# Fitting an antibody to a helical face and its neighbouring strand

A protein surface that mixes nonpolar side chains, exposed backbone and charged groups poses a chemical problem. A binder must cover the nonpolar parts closely while replacing the hydrogen bonds that buried polar groups once made with water. Here the surface belongs to a nuclear transport factor 2 family protein from Actinomycetes, and the binder is an antibody Fv.

Target: MDETAQRVWDRMRQVYAGFLAGDPAAVDRLLDRDVTLWDSEEPQLVRGLGELAELRGRRPAGDDGPAGEAGSGGANLEVPRVVDLQASDPVVDVWGDTALLRHRLRVVFSGGRPDQWIRNTSVWRRVDGEWFAVHNHEDVLAAP

Starting design: VH: QVQLVQSGAEVKKPGESVKVSCKASGYTLTTYLIHWVRQAPGQGLEWMGWISDSLELKQYNEKFKGRVTITADKSTSTAYMELSSLRSEDTAVYYCARQLQQDYYWGQGTTVTVSS VL: DIQMTQSPSSLSASVGDRVTITCKASQNIYNRLAWYQQKPGKAPKLLISSASKLQSGVPSRFSGSGSGTDFTLTISSLQPEDFATYFCQQGSIWLRTFGQGTKVEIK

Predicted complex (target, then binder):
Amino acid sequence: MDETAQRVWDRMRQVYAGFLAGDPAAVDRLLDRDVTLWDSEEPQLVRGLGELAELRGRRPAGDDGPAGEAGSGGANLEVPRVVDLQASDPVVDVWGDTALLRHRLRVVFSGGRPDQWIRNTSVWRRVDGEWFAVHNHEDVLAAP
Amino acid sequence: QVQLVQSGAEVKKPGESVKVSCKASGYTLTTYLIHWVRQAPGQGLEWMGWISDSLELKQYNEKFKGRVTITADKSTSTAYMELSSLRSEDTAVYYCARQLQQDYYWGQGTTVTVSS
Amino acid sequence: DIQMTQSPSSLSASVGDRVTITCKASQNIYNRLAWYQQKPGKAPKLLISSASKLQSGVPSRFSGSGSGTDFTLTISSLQPEDFATYFCQQGSIWLRTFGQGTKVEIK
Repeated sequence: MDETAQRVWDRMRQVYAGFLAGDPAAVDRLLDRDVTLWDSEEPQLVRGLGELAELRGRRPAGDDGPAGEAGSGGANLEVPRVVDLQASDPVVDVWGDTALLRHRLRVVFSGGRPDQWIRNTSVWRRVDGEWFAVHNHEDVLAAP
Repeated sequence: QVQLVQSGAEVKKPGESVKVSCKASGYTLTTYLIHWVRQAPGQGLEWMGWISDSLELKQYNEKFKGRVTITADKSTSTAYMELSSLRSEDTAVYYCARQLQQDYYWGQGTTVTVSS
Repeated sequence: DIQMTQSPSSLSASVGDRVTITCKASQNIYNRLAWYQQKPGKAPKLLISSASKLQSGVPSRFSGSGSGTDFTLTISSLQPEDFATYFCQQGSIWLRTFGQGTKVEIK
């Protein structure tokens, strides 16, 4: 990947790092204010950071999708939580200040919950020299 | 029950390098964010950086840019921090800490003494 | 960079006293502040996250308050095991900073 494509891939992985750290503000600074999300656990299109914050407030701890949210509650010993995100196989196309990223994501849970395997597609825009996600789509592969 | 065990104390001369290890037992260390933090005698804590091996991502404190290298070895569940061009001001206890959400689990610390 | 300034740098108190420690951020950090306790020769222990969220196993005499730039850790009735150094930390993974610490000593 060239340097620009690598930057987009780096920023996507920073979203996942923010999620694993339970730091929604660190995630949100990588997103456009008007970002849209097809979240794996939400049937409606999530529209903007406001709706994303509302979605985070509704979710049980440890049940958050990898693209959007850290749970804000304390650990519940009986509820599986995300313990790792493994992002791989990036394909990035760049057209000026617009980029299309596709990659695979493995979500690893505590408590014996099976891994979730996601095909991820996101659209990024460059604003003032930095890339922000404007759309994200999680396509969850069926459990075996 | 996760244990983070760090390598033993080191005595170094200015200009040398030190490499501190942090090994997890009971699971793969590289499934978490691993931070390195140091504390000089009588001083506060100073964050040095973090690594996620699974995300292939690192972040360093700019204060240490060019002198610190943080790595991980998945096969041995061990993280490393190497600090080069040591000075007497680098005398400190160096901690690794794993982070998942707001949960932090700390290693026991490694004392590095830099004396001429 | 976000600078964190703690006050006081040290204090002397007796068992049973109410102790307050403040931490001021150089810019708005919302509620992204943690408080740590550290005893000599030990790794830091997280007491409070998100400015006011008490961690599991931490006694209820510890409390945190504040948002924006001004934060307070309060110990309502100091116990012998609370003589330690306390640090605040702003919580962004991209740039973590700690306050310089407040040493709480026996009067």

All structures and binding effects described here come from computational prediction, and none from laboratory measurement. Residues are numbered sequentially along each chain, not by an antibody scheme, and those marked heavy or light belong to the binder. Each design makes one swap in the reference, the best design so far, which is initially the starting design.

## CDR-H2 and CDR-H1 against the helix

Consider heavy Glu56Leu. Relative to the reference, predicted affinity is neither raised nor lowered, and the swap is not kept. The glutamate forms a salt bridge with target Arg13 and hydrogen-bonds to it through its backbone, whereas leucine only grazes that residue. The charge pair seems dispensable, perhaps because water competes for both partners.

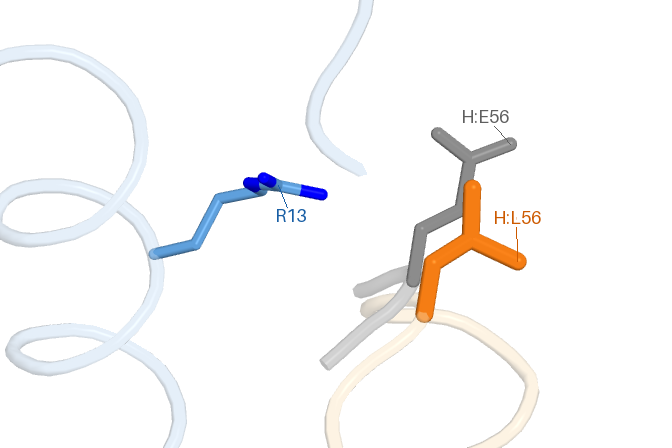
Heavy Glu56Leu beside target Arg13, with the old side chain in gray, the new one in orange and target residues in blue. Here and below, any dashes link polar atoms that lie close in one sampled model; the text follows the consensus of the predictions, so the two can differ.

What heavy Leu55Pro does to predicted binding is weaken it severely. The leucine lies against target Tyr16 and Ala17 while its backbone hydrogen-bonds to target Arg13. With proline, the model finds no reliable binding arrangement. Proline is shorter, lacks an amide hydrogen and restricts the loop, so both packing and backbone geometry may suffer.

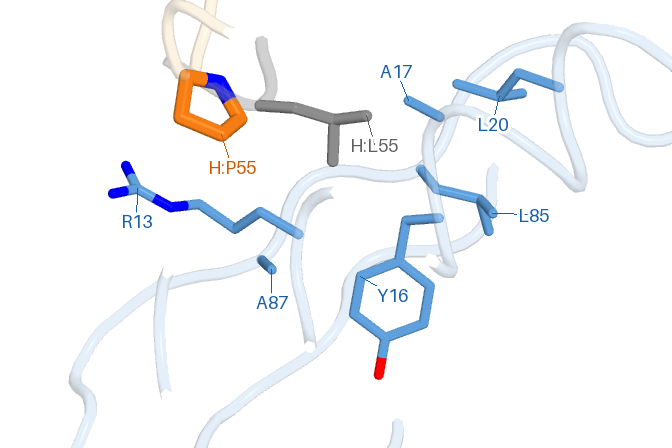
Heavy Leu55Pro with target Arg13, Tyr16, Ala17 and Leu20.

According to the model, heavy Leu55Arg likely diminishes binding sharply too, and the complex again cannot be placed with confidence. Arginine leaves the backbone free, but it would bring a positive charge onto the patch at target Tyr16 and Ala17, close to the like-charged target Arg13. This suggests that the side chain itself matters.

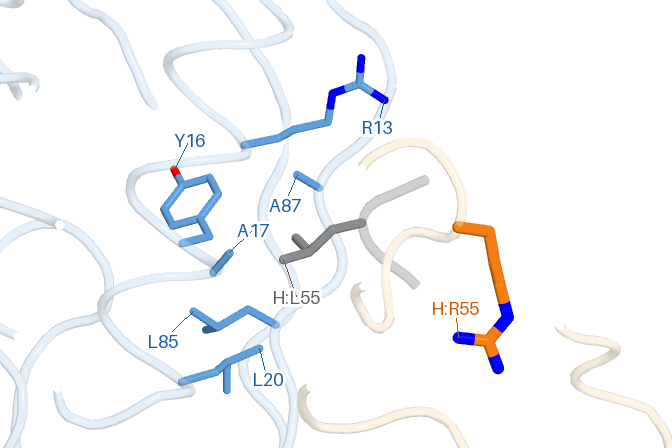
Heavy Leu55Arg, laid onto the earlier design's pose, near target Arg13, Tyr16 and Ala17.

Consider heavy Leu33Tyr, in CDR-H1. Predicted affinity falls far below that of the reference, and no dependable complex emerges. The leucine rests on target Ala21, whose small methyl group lets the antibody come close. A rigid phenol ring may not fit in that space.

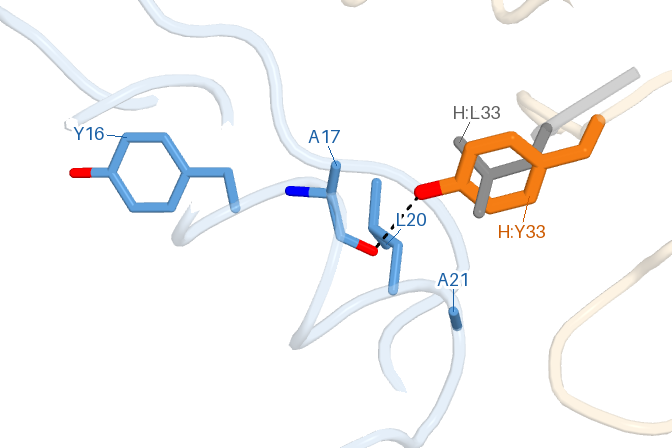
Heavy Leu33Tyr with target Tyr16, Ala17, Leu20 and Ala21.

## CDR-H3 and the neighbouring heavy-chain loops

What heavy Gln101Tyr does to predicted binding is strengthen it, and this design becomes the reference. The glutamine's hydrogen bond to the backbone of target Phe19 disappears, but the main-chain bond with target Leu20 survives. The tyrosine lies against target Gly22, Arg81 and Val82 and hydrogen-bonds to the backbone of that valine. A broad ring with a polar tip plausibly suits a spot offering both surface to cover and backbone to satisfy.

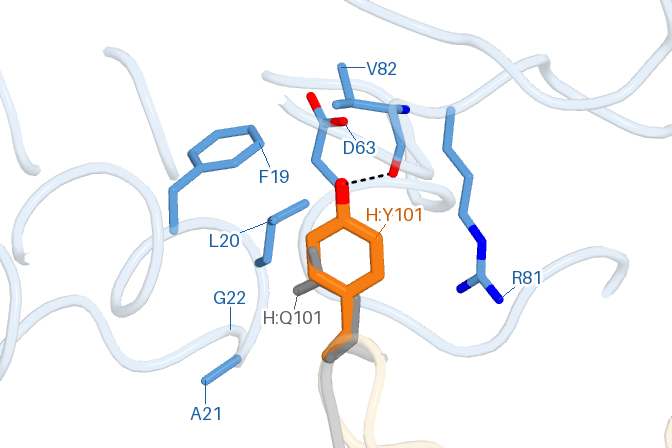
Heavy Gln101Tyr among target Phe19, Leu20, Gly22, Arg81 and Val82.

The model indicates that heavy Leu33Glu likely diminishes binding greatly, leaving the placement of the antibody uncertain. In the current reference, the leucine contacts target Leu20 and Ala21. Neither side chain can compensate a carboxylate for its lost water. Together with the tyrosine result, this points to limits on both shape and polarity.

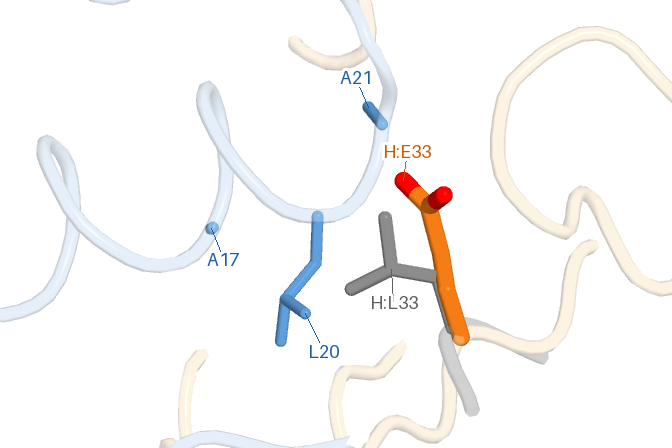
Heavy Leu33Glu, laid onto the earlier design's pose, near target Ala17, Leu20 and Ala21.

Consider heavy Leu55Ala. Predicted affinity is lowered drastically, with no convincing bound structure. Alanine adds no charge and could still make the backbone bond to target Arg13, but a methyl group cannot cover target Tyr16 and Ala17 as leucine does. Loss of that nonpolar fit is an explanation common to alanine, proline and arginine.

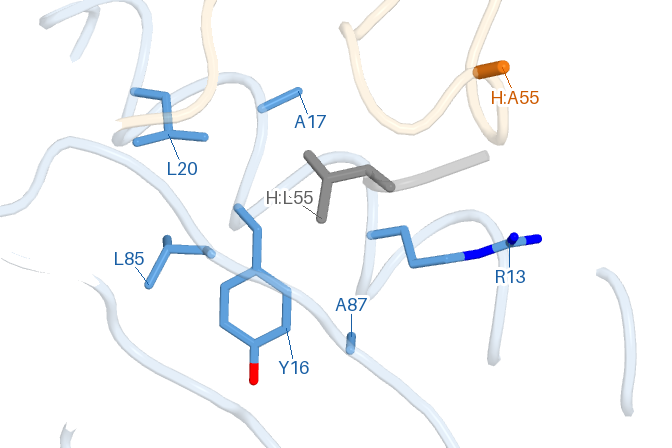
Heavy Leu55Ala, laid onto the earlier design's pose, near target Arg13, Tyr16 and Ala17.

The predicted effect of heavy Leu100Phe is to weaken binding. Leucine touches target Leu20 and Val83, whereas phenylalanine keeps the valine but trades the leucine for target Arg81. Heavy Tyr101 also loses its contact with target Gly22. Light Trp94 gains a hydrogen bond to the backbone of target Ala26, apparently too little to offset a poorer fit in CDR-H3.

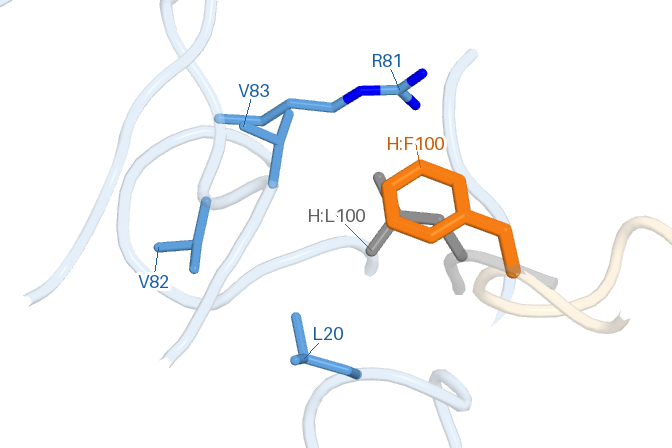
Heavy Leu100Phe with target Leu20, Arg81, Val82 and Val83.

From what the model says, heavy Gln99Met likely cuts binding sharply, and no trustworthy complex is found. The glutamine both rests on target Ala21 and hydrogen-bonds to its backbone. Methionine is similar in size but has no side-chain amide, so it probably leaves that backbone group without a partner.

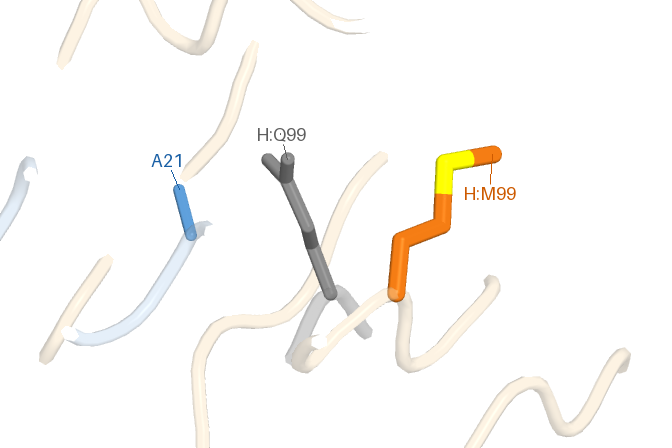
Heavy Gln99Met beside target Ala21.

Consider heavy Thr31Gly. Predicted affinity is raised, and the swap joins heavy Tyr101 in a new reference. Threonine presses against target Asp84, whereas glycine hydrogen-bonds to it through the main chain. Removing the branched side chain may let the loop approach the carboxylate more favorably. Elsewhere, heavy Trp50 gains contact with target Ala17, and heavy Glu56 loses its salt bridge to target Arg13, again suggesting that this pair is optional.

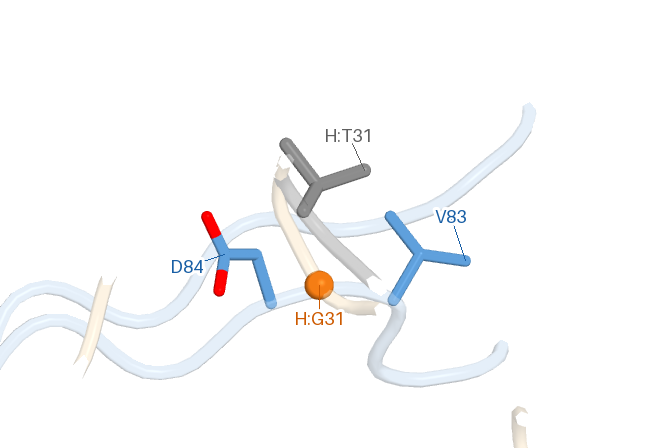
Heavy Thr31Gly with target Val83 and Asp84.

## CDR-L3 near target Asp23

What light Ser92Phe does to predicted binding is weaken it greatly. The serine only brushes target Asp23 and Arg29. The phenylalanine lies on target Ala25 and makes a backbone hydrogen bond to target Arg29, but light Ile93 loses contact with target Ala17, and light Trp94 with target Arg29. The ring may displace the loop, although these changes alone do not explain so large a drop.

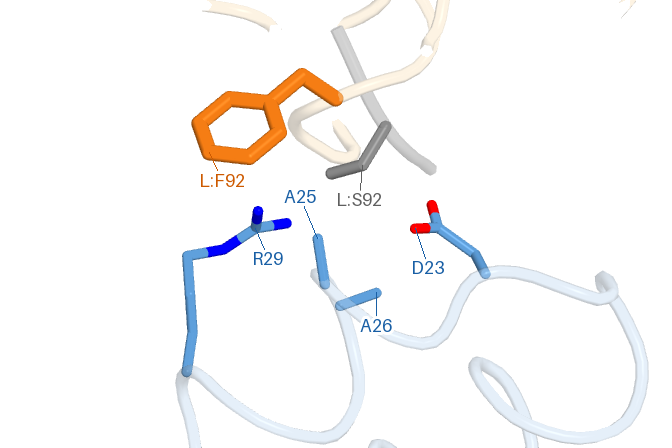
Light Ser92Phe with target Asp23, Ala25, Ala26 and Arg29.

By the model's account, light Ile93Gly likely enhances binding, and this design becomes the reference. Isoleucine contacts target Ala17 and Ala21, while glycine gives these up and makes a backbone hydrogen bond to target Asp23. Light Trp94 now reaches target Ala17, light Tyr30 meets target Ala25, and the heavy Glu56 salt bridge returns.

There are losses too: heavy Trp50 leaves target Ala17, heavy Glu56 drops its backbone bond to target Arg13, and heavy Gln102 no longer bonds to the backbone of target Gly22. The net benefit may come from making room for the light-chain aromatic residues to settle against the target.

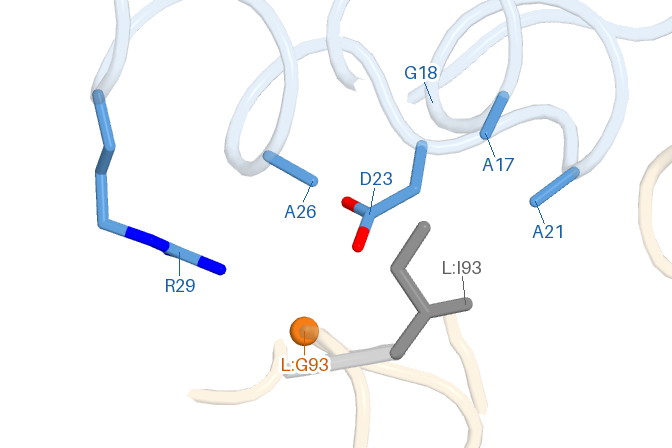
Light Ile93Gly with target Ala17, Gly18, Ala21 and Asp23.

## CDR-H1 and CDR-H2 between helix and strand

Consider heavy Leu55Pro in this reference, which carries heavy Gly31, heavy Tyr101 and light Gly93. Predicted affinity is again far lower, and the binding arrangement is unresolved. The leucine still covers target Tyr16 and Ala17 and bonds through its backbone to target Arg13. Gains elsewhere do not appear to make this anchor replaceable.

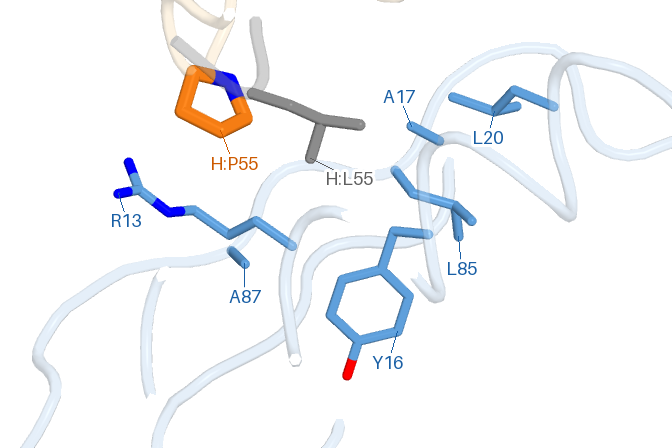
Heavy Leu55Pro, laid onto the earlier design's pose, near target Arg13, Tyr16, Ala17 and Leu20.

What heavy Leu33Met does to predicted binding is leave it about as it is, so leucine stays. By now the leucine only skims target Ala17 and Ala21. Methionine skims just the latter, and heavy Gln99 stops packing against that residue. A flexible nonpolar chain seems acceptable where tyrosine and glutamate are not, though those swaps are made in earlier references.

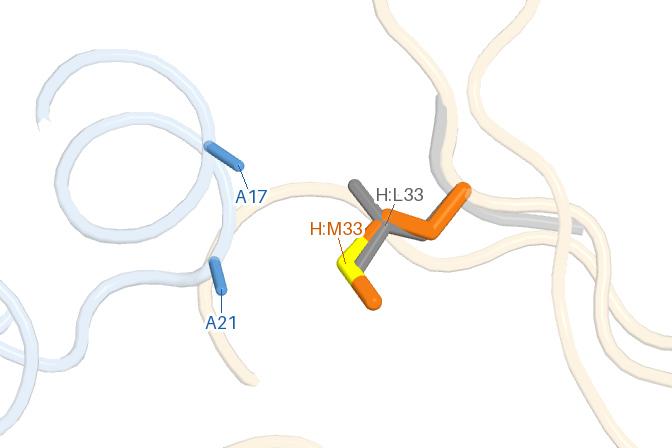
Heavy Leu33Met with target Ala17 and Ala21.

From what the model says, heavy Ser54Pro likely diminishes binding by a wide margin. The serine hydrogen-bonds to target Asp84, whereas proline hardly reaches it. Proline has no hydrogen-bond donor to offer, and its ring may also distort the loop next to heavy Leu55.

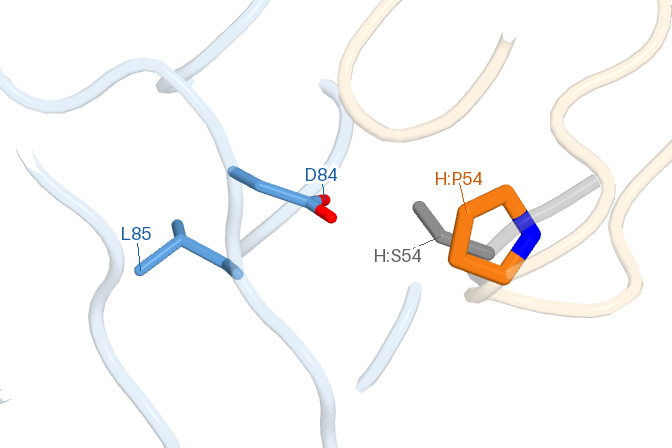
Heavy Ser54Pro with target Asp84 and Leu85.

## The assembled interface

The best design combines heavy Gln101Tyr, heavy Thr31Gly and light Ile93Gly. It is predicted to bind far better than the starting design, and its interface is modelled with confidence.

Final design: VH: QVQLVQSGAEVKKPGESVKVSCKASGYTLTGYLIHWVRQAPGQGLEWMGWISDSLELKQYNEKFKGRVTITADKSTSTAYMELSSLRSEDTAVYYCARQLYQDYYWGQGTTVTVSS VL: DIQMTQSPSSLSASVGDRVTITCKASQNIYNRLAWYQQKPGKAPKLLISSASKLQSGVPSRFSGSGSGTDFTLTISSLQPEDFATYFCQQGSGWLRTFGQGTKVEIK

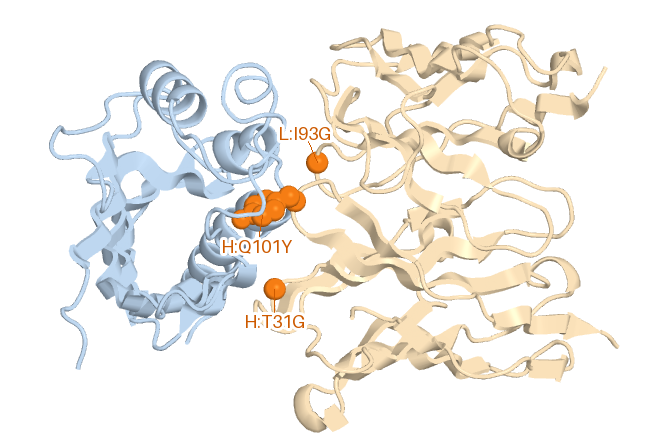
The whole final complex, with the target in pale blue, the binder in pale orange and the side chains that differ from the start as orange spheres.

The predictions favor closely fitted aliphatic side chains on the target's helical face: leucine at heavy 55 over target Tyr16 and Ala17, leucine at heavy 100 between target Leu20 and Val83, and leucine or methionine at heavy 33 near target Ala21. They also favor partners for exposed target backbone, with heavy Gln99 at Ala21 and heavy Tyr101 at Leu20 and Val82.

Near the target's aspartates, small residues that can hydrogen-bond are preferred: heavy Gly31 and Ser54 at Asp84, and light Gly93 at Asp23. The charge on heavy 56 appears optional. The modelled results argue against proline at heavy 54 or 55, alanine or arginine at heavy 55, glutamate at heavy 33, methionine at heavy 99, and aromatic bulk at heavy 33, heavy 100 or light 92.